# Mutating a nanobody against ribosomal protein bS20

The target is small ribosomal subunit protein bS20 from Planctomycetota.

Target sequence: MPNSKSAEKRVRQNKKQNAVNNHRKRLIKEGTRQFMNAVLEGDVVKAELQLRSATAILDRVAGKRTIHPNTAARRKSLLARKLNALRSPTANVVVTKPGKSKAKASKTA

Starting nanobody, numbered sequentially rather than by an antibody scheme: QVQLVESGGGLVQAGGSLRLSCTASGRTSSIRSMAWFRQAPGKEREFLATVRWSDGATYYMDSVKGRFTISRDKGKNTVYLQMDSLKPEDTAVYYCTAYVLLRRLVRYWGQGTQVTVSS

Here is the predicted structure of the unmutated complex.
């Protein structure tokens, strides 16, 4: 029969792993926010630097399996499209702020 | 709104140099950055370089890095493109842009100036 020591260890390990995962997700969120702020201000110099930083965070966190590698690839592609809008030859550059809906924010390009 | 006027284009021999200028007028206080694009015959317009208006920091595409220099003069509301070691493949119409932050980021274009590099 499982004992209370085994259950207690499992709870502590889950709590520790959740904290690590939450920290990694916070790093992604902050890196993405810094990048989007640069894009919204038309700061191509900072946006280029912040894209590299956000990309590195996504790759590292995906390597730790906190997010799926396909999720990281999709998010990197979306960020790259935002930067390319600043450099696009034909579009009026109107960068909308991300909405509260996750799906709508991911479709801006 | 912002109006942009390019100047400095012309005919130059390969290996030569040109300096393009672009002066902004109108509501220039909200300019965040300015940039240069070019469009060669039969090709899509391409981004070349940008300068951040507040401190003059620059970014270049690899195709022009080391040969072209972007700079700005805030007092004259003018961005420059110094083009050195020109090649026939640099022949294009060169366009100036300004990125203006109001409630949203808006980009304004100049009319373009022709640069022709003869072999």
């Amino acid at each position: 029969m499982p004992n209370s020591k085994s259950a207690e260890k499992r709870v502590r390990q889950n709590k520790k792993q959740n904290a690590v995962n939450n920290h990694r997700k916070r790093l992604i969120k902050e890196g993405t926010r810094q990048f989007m702020n640069a894009v919204l201000e038309g700061d191509v110099v900072k946006a280029e630097l912040q894209l590299r930083s956000a990309t590195a965070i996504l790759d590292r966190v995906a390597g730790k399996r906190t997010i799926h590698p396909n999720t990281a690839a999709r998010r990197k592609s979306l960020l790259a499209r935002k930067l390319n809008a600043l450099r696009s030859p034909t579009a009026n550059v109107v960068v909308t702020k991300p909405g509260k809906s996750k799906a709508k924010a991911s479709k801006t390009a | 709104q912002v109006q942009l006027v390019e100047s400095g284009g012309g005919l130059v021999q390969a290996g030569g140099s040109l300096r393009l200028s672009c002066t902004a007028s109108g509501r220039t206080s909200s300019i965040r950055s300015m940039a240069w694009f070019r469009q060669a015959p039969g090709k899509e317009r391409e981004f070349l370089a940008t300068v951040r208006w507040s401190d003059g920091a620059t970014y270049y595409m690899d195709s022009v890095k080391g040969r072209f220099t972007i700079s700005r003069d805030k007092g004259k509301n003018t961005v420059y493109l110094q083009m050195d070691s020109l090649k026939p493949e640099d022949t294009a119409v060169y366009y100036c842009t300004a990125y203006v932050l109001l409630r949203r980021l808006v980009r304004y274009w100049g009319q373009g100036t022709q640069v022709t590099v003869s072999s």

Every structure and every effect on binding described here is calculated, not measured.

## CDR3 and CDR2 on nonpolar patches

Round 1 tests L105Q in the nanobody's CDR3, where Leu105 rests against the target's Gly42 and Val93. The mutant is predicted to bind worse, so the starting sequence remains the working design. No reliable pose emerges, but a polar amide is plausibly a poor substitute for leucine beside a valine.

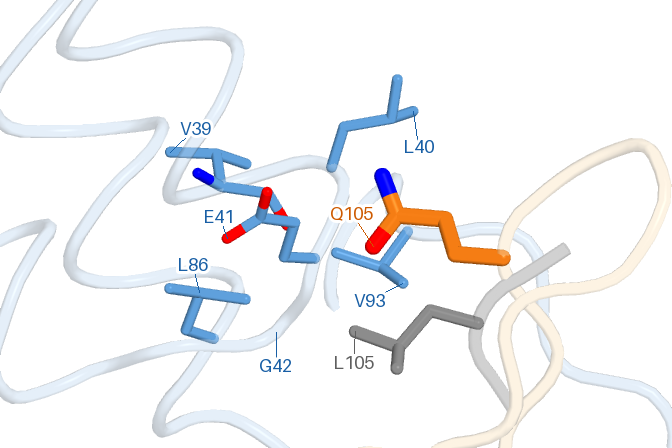
L105Q near target Gly42 and Val93, with the old side chain in gray, the new one in orange and target residues in blue. Throughout, dashed lines are the polar contacts of just the one model drawn; some don't hold up in repeat predictions, and the text doesn't count them.

Round 2, Y59F, removes the hydroxyl from a CDR2 tyrosine that lies on the target's helical Val45 and Glu48. This is predicted to boost binding, and Phe59 enters the working design. The ring keeps both partners and adds the target's Leu49 and Arg52. Elsewhere, binder Ser33 gains packing and a backbone hydrogen bond at target Val44, and binder Met61 reaches target Arg87, while the binder's own Arg52 stops packing against target Asp43. Without a hydroxyl to keep solvated, the ring probably settles more easily onto the helix.

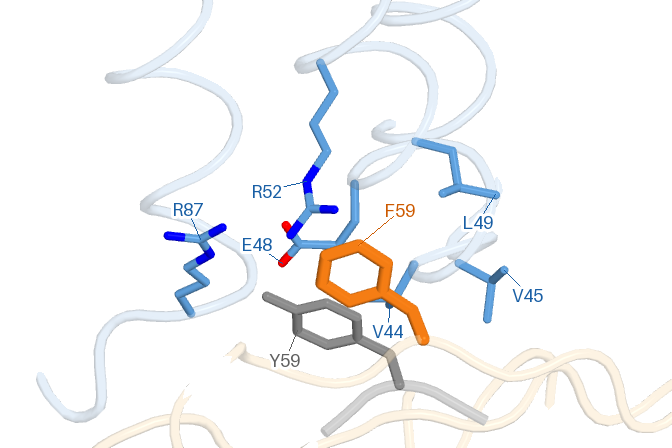
Y59F with target Val44, Val45, Glu48, Leu49 and Arg52.

## The CDR loops around target Glu41, Gly42 and Leu86

Round 3 combines S33P, D55Y, Y99M and L102A. Binder Ser33 hydrogen-bonds to the target backbone at Gly42 and Val44 and touches Val44. Binder Tyr99 contacts target Val44 and Leu86 and bonds to the Leu86 backbone, while Asp55 and Leu102 have no lasting partners.

The calculation favors the combination, and all four mutations are carried forward. In a shifted pose, Pro33 sits on target Gly42, Met99 lies against Leu86, Ala102 grazes Val95, and Tyr55 makes no persistent contact. Binder Arg32 trades Gly42 for packing against Leu40 and Glu41 and a salt bridge to Glu41, while binder Thr50 loses its packing with Val44 and Val45. A better overall fit may outweigh the lost hydrogen bonds, but no single mutation can take the credit.

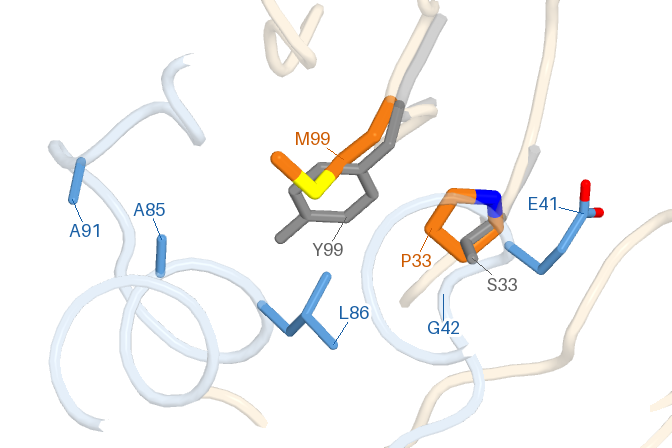
Y99M and S33P near target Gly42 and Leu86, with the old binder laid onto the new pose.

Round 4 makes S54D in CDR2, replacing a serine that hydrogen-bonds to target Glu41. Predicted binding is greatly diminished, and the serine stays. There is no dependable structure to inspect, though repulsion between the new carboxylate and Glu41 is a likely cause.

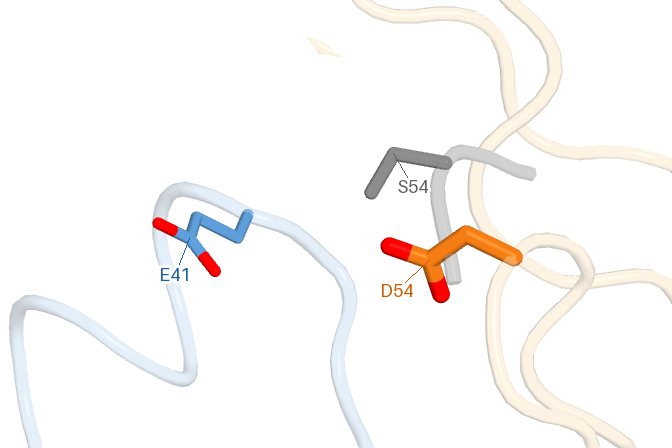
S54D beside target Glu41.

Round 5 brings together P33L, F59Y, M99N and L105F. In the working design, Pro33 covers target Gly42, Phe59 now meets Val44, Val45 and Arg87, and Met99 touches Leu86. Leu105 holds target Val93 through both packing and a hydrogen bond between backbones. The set is strongly disfavored by the calculation and is dropped. With no trustworthy pose and four packing residues changed together, the damage cannot be apportioned.

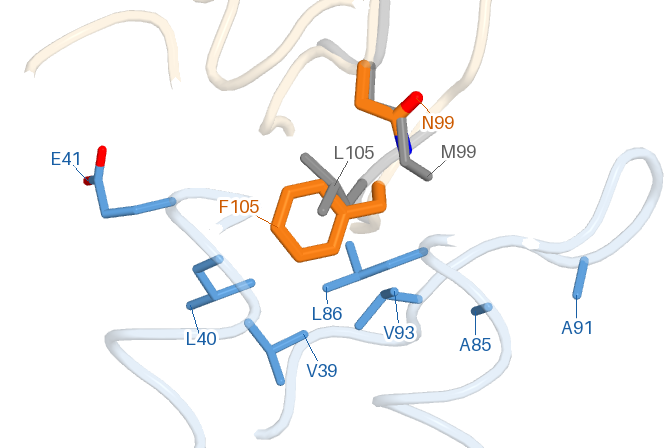
L105F and M99N near target Leu86 and Val93, with the variant laid onto the earlier design's pose.

In round 6 the mutations are T50F, R52Y, F59A and M99N. Binder Thr50 only brushes target Gly42 and Val44, whereas binder Arg52 forms salt bridges with Glu41 and Asp43, close to the target's positive Lys46. Phe59 and Met99 cover the Val44 patch and Leu86, respectively. This variant is predicted to bind far worse and is set aside. It cannot be placed with confidence, and losing salt bridges and nonpolar surface at once could be why.

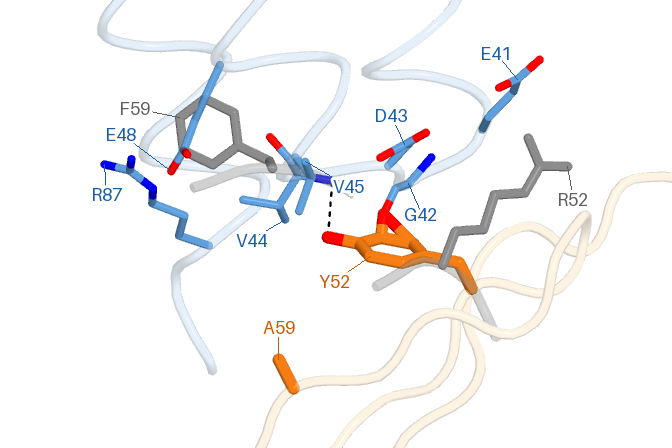
R52Y and F59A with target Glu41, Asp43, Val44 and Val45.

Round 7 tries P33A, R52K, A57M and R104Y. Besides the proline on target Gly42 and the arginine bridging Glu41 and Asp43, it alters two glancing contacts: Ala57 with target Asp43, and Arg104 with the target loop from Asn92 to Val95. The mutations are predicted to diminish binding sharply, and none is kept. No clear pose results, so the contacts offer no explanation.

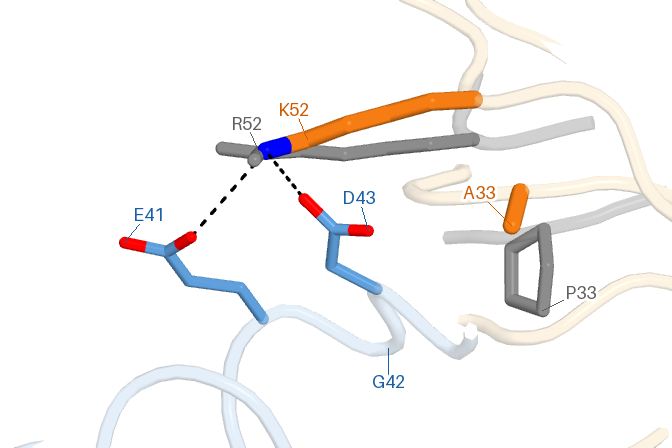
R52K and P33A near target Glu41, Gly42 and Asp43.

Round 8 consists of R32I, P33N, F59Y and L105T. Binder Arg32 lies along target Leu40 and pairs with Glu41, while the other three residues sit on Gly42, the Val44 patch and Val93. The calculation heavily disfavors this set, leaving the working design unchanged. The binding geometry is uncertain. Isoleucine cannot form the salt bridge, but any of the four mutations might contribute.

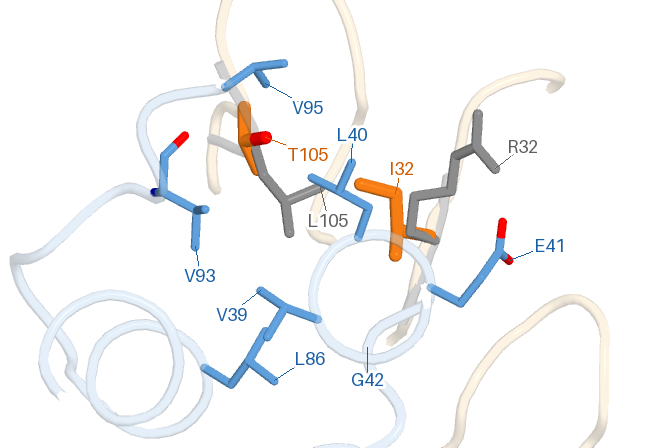
L105T and R32I near target Leu40, Glu41 and Val93, with the variant laid onto the earlier design's pose.

Round 9 takes P33L alone, changing the CDR1 residue that rests on target Gly42. The mutant is predicted to bind much worse, so proline is retained. No convincing pose is found. Because glycine has no side chain, its partner lies right against the target backbone, where there may be too little room for leucine. This mutation alone could account for round 5, though that does not clear its companions.

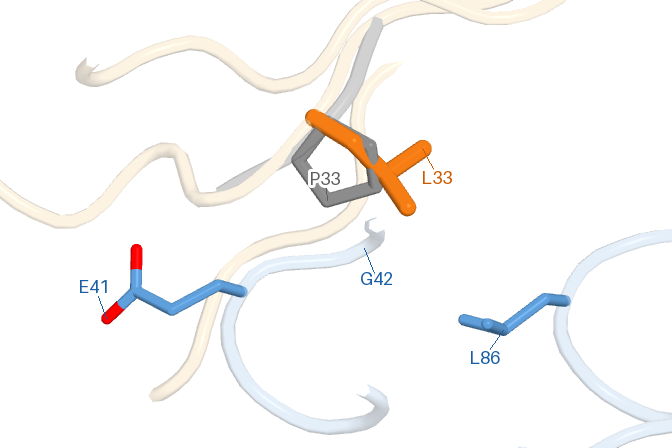
P33L near target Glu41, Gly42 and Leu86, with the variant laid onto the earlier design's pose.

## CDR1 and CDR2 at the acidic turn

Round 10, S54E, puts a longer acid in place of the serine bonded to target Glu41. It is predicted to diminish binding, less severely than aspartate, and is not adopted. Glu54 finds no stable partner on the target. Charge repulsion would fit both results, with the longer side chain perhaps better able to turn away.

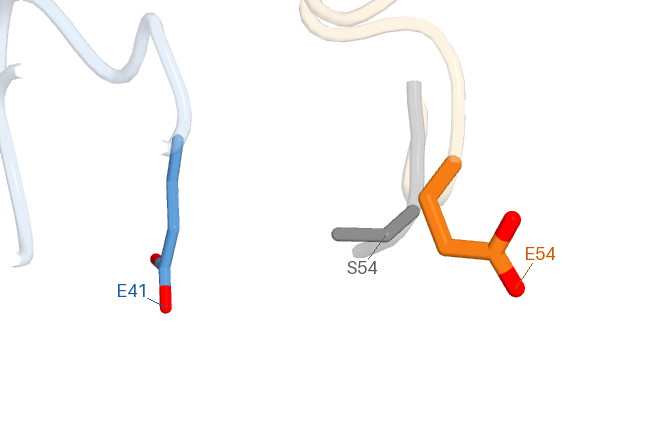
S54E beside target Glu41.

Round 11 makes R52T, shortening the binder arginine that pairs with target Glu41 and Asp43 near Lys46. The mutation is predicted to boost binding and joins the working design. Thr52 gives up both salt bridges but still touches Asp43. Binder Tyr55, which had no steady partner when introduced, now packs against Glu41 and Asp43 and hydrogen-bonds to Asp43. The smaller residue probably makes room for that ring and relieves repulsion from Lys46. Exposed salt bridges are often worth less than they look, since water competes for both charges.

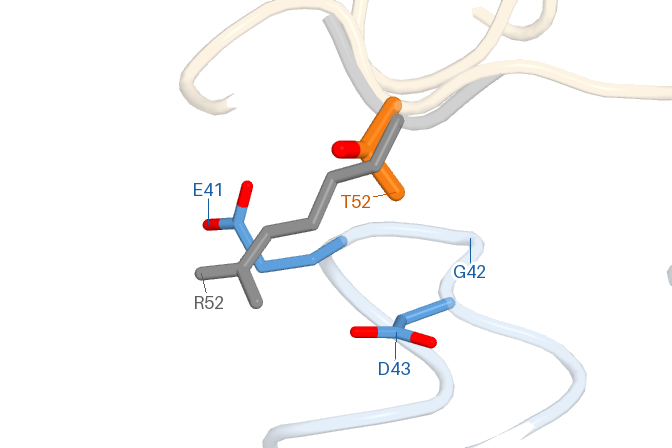
R52T with target Glu41, Gly42 and Asp43.

Round 12 returns to the proline over target Gly42 with P33I. The calculation strongly disfavors it, and Pro33 stays. Ile33 still reaches Gly42, but other contacts go: binder Ser54 loses its hydrogen bond to target Glu41, Val106 leaves Asn92, and Arg107 loses its bond to the Ser88 backbone. The branched side chain seems to wedge the surfaces apart, consistent with the leucine result, although losing proline's rigidity may also matter.

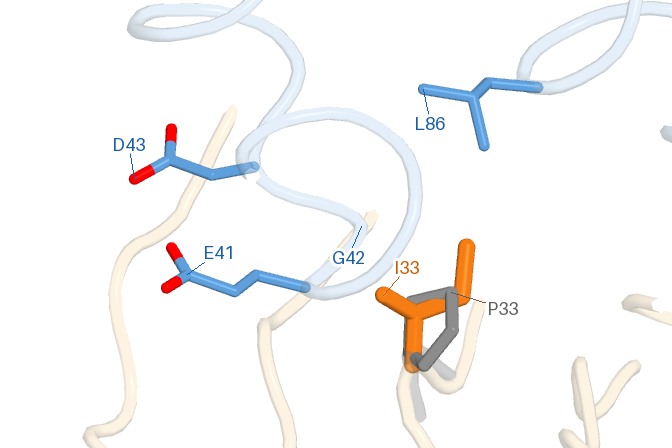
P33I near target Glu41, Gly42, Asp43 and Leu86.

Round 13, S54G, removes the side chain that hydrogen-bonds to target Glu41. Predicted binding is about the same, and the working design keeps serine. Gly54 has no lasting target contact, so the hydrogen bond appears dispensable, at least with Tyr55 engaged. That suggests the two acids suffered from their added charge more than from losing the hydroxyl.

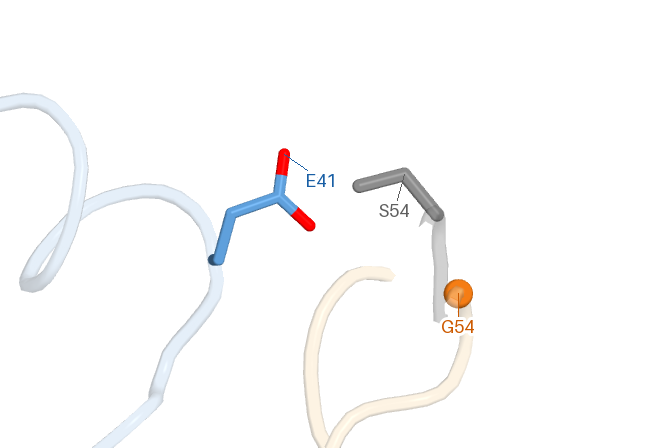
S54G beside target Glu41.

## CDR3 along the Val93 loop, and the neighboring CDRs

Round 14 tests R104T, at a binder arginine that skims target Val93, Val94 and Val95. The calculation shows no real preference, so Arg104 remains. Thr104 packs against Val93, and framework Arg45 gains contact with target Pro89. This position seems peripheral enough to accept either side chain.

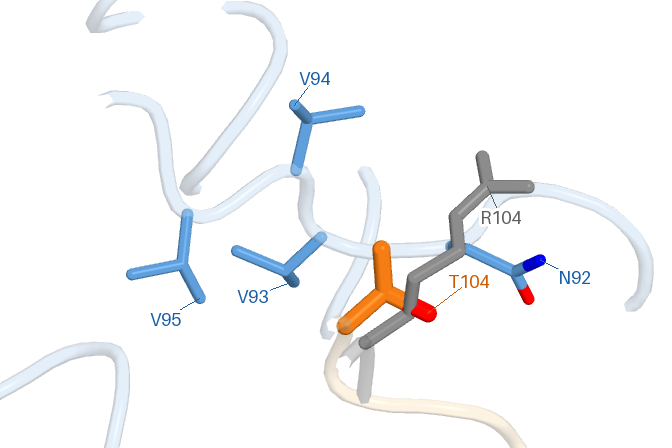
R104T along target Asn92, Val93, Val94 and Val95.

Round 15 makes L105Y. Here the leucine contacts target Leu40 and Val93 and shares a backbone hydrogen bond with Val93. The mutant is predicted to bind about equally well and is not carried forward. Tyr105 preserves those interactions, adds packing with target Val39 and Leu86, and hydrogen-bonds to the backbone of Val39, Leu40 and Gly42. Binder Arg107 and Trp109 also gain interactions with target Pro89.

The longer contact list brings no computed advantage, perhaps because the new bonds only repay the cost of burying a hydroxyl. Together with the glutamine result, this suggests that position 105 mainly needs ample nonpolar surface.

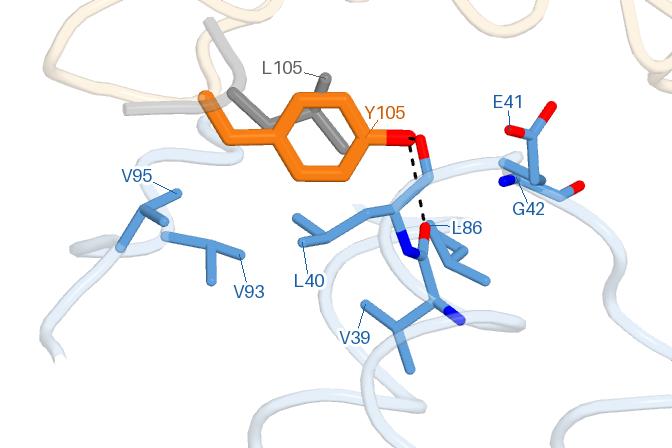
L105Y among target Val39, Leu40, Gly42, Leu86 and Val93.

Round 16 combines R32K, T52D, Y55S and R107F. Binder Arg32 packs against target Leu40, bonds to its backbone and pairs with Glu41. Thr52 touches Asp43, Tyr55 engages both acids, and Arg107 hydrogen-bonds to the target backbone at Leu86 and Ser88. The variant is predicted to bind far worse and is discarded. It has no reliable pose. Suspects include an acid placed beside Asp43, the missing tyrosine ring, and a phenylalanine side chain that cannot donate hydrogen bonds.

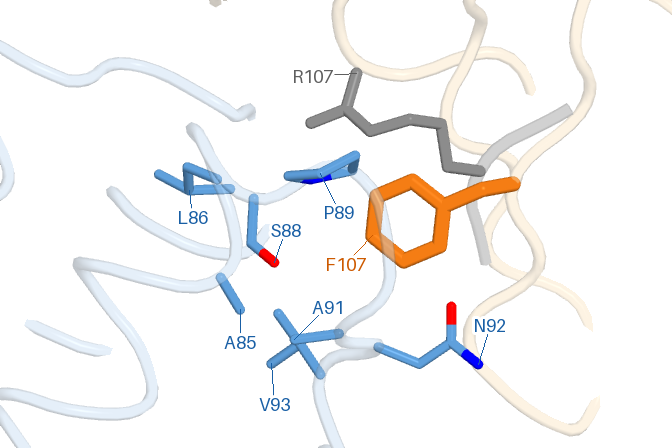
R107F near target Leu86, Ser88 and Pro89, with the variant laid onto the earlier design's pose.

Round 17 introduces Y55D, F59Y, M99N and V106E. Binder Tyr55 lies across target Glu41 and Asp43, Phe59 on Val44 and Val45, Met99 on Leu86, and Val106 on Asn92. Together the mutations are predicted to diminish binding greatly, and the working design stands. The complex cannot be modelled with confidence. Each change makes a packing residue more polar, and Asp55 would face two acids, but their separate effects are unknown.

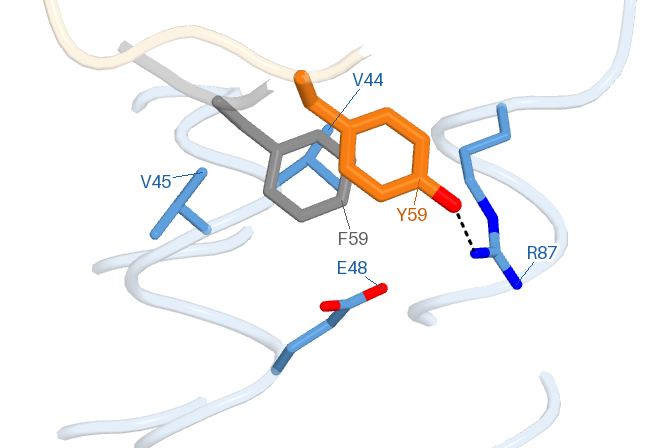
F59Y with target Val44, Val45, Glu48 and Arg87.

Round 18, V106I, adds one carbon to the binder side chain lying against target Asn92. Computed binding is essentially unchanged, and valine is kept. Ile106 makes the same contact, so the extra bulk apparently finds nothing useful to fill.

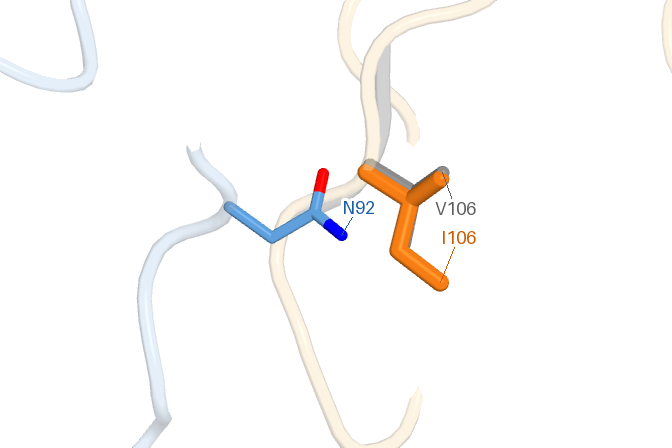
V106I beside target Asn92.

Round 19 groups S29F, T52R, F59Y and L105Q. Binder Ser29 has no regular partner, while Thr52 touches target Asp43, Phe59 covers Val44 and Val45, and Leu105 meets Leu40 and Val93. The calculation strongly disfavors the group, which is not adopted. No credible pose is available, but the result fits the earlier single mutations: two favored changes are reversed and the disfavored glutamine returns. The effect of Phe29 cannot be separated out.

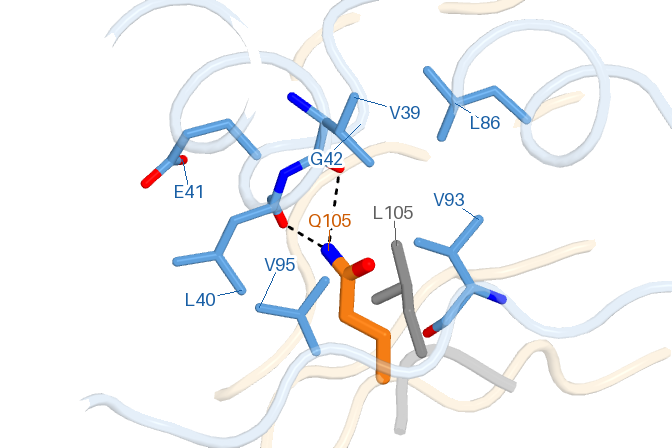
L105Q near target Leu40, Leu86 and Val93.

## The interface as a whole

The best design is the one from round 11, carrying S33P, R52T, D55Y, Y59F, Y99M and L102A. It is predicted to bind far better than the starting nanobody, and its interface is modelled with confidence.

Final sequence: QVQLVESGGGLVQAGGSLRLSCTASGRTSSIRPMAWFRQAPGKEREFLATVTWSYGATFYMDSVKGRFTISRDKGKNTVYLQMDSLKPEDTAVYYCTAMVLARRLVRYWGQGTQVTVSS

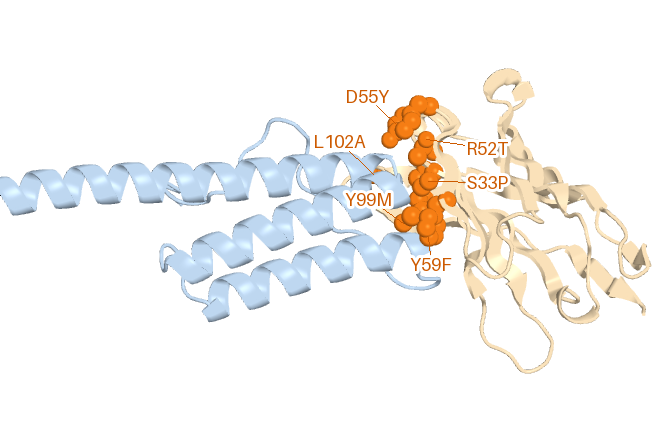
The whole final complex, with the target in pale blue, the binder in pale orange and side chains that differ from the start as orange spheres.

At the target's acidic turn, from Glu41 to Asp43, the predictions favor a close fit without added negative charge. The preferred binder has compact Pro33 over Gly42, small neutral Thr52 beside Asp43, Tyr55 across both acids, and Arg32 paired with Glu41. Position 54 accepts serine or glycine. Next door, target Val44 and Val45 are better served by phenylalanine than tyrosine at binder position 59.

On the other side, the favored design puts nonpolar Met99 on target Leu86 and leucine at position 105 against Leu40 and Val93, where tyrosine does about as well. Binder Arg107 hydrogen-bonds to the target backbone, and framework Phe37, Phe47 and Trp109 cover Arg87 to Pro89. The framework contacts were never varied, and positions 32, 55, 99 and 107 changed only in groups, so their individual worth is less certain.

The predictions argue against leucine or isoleucine at binder position 33, acids at 54 and glutamine at 105. They tolerate threonine at 104 and isoleucine at 106, and they give no automatic reward for extra contacts.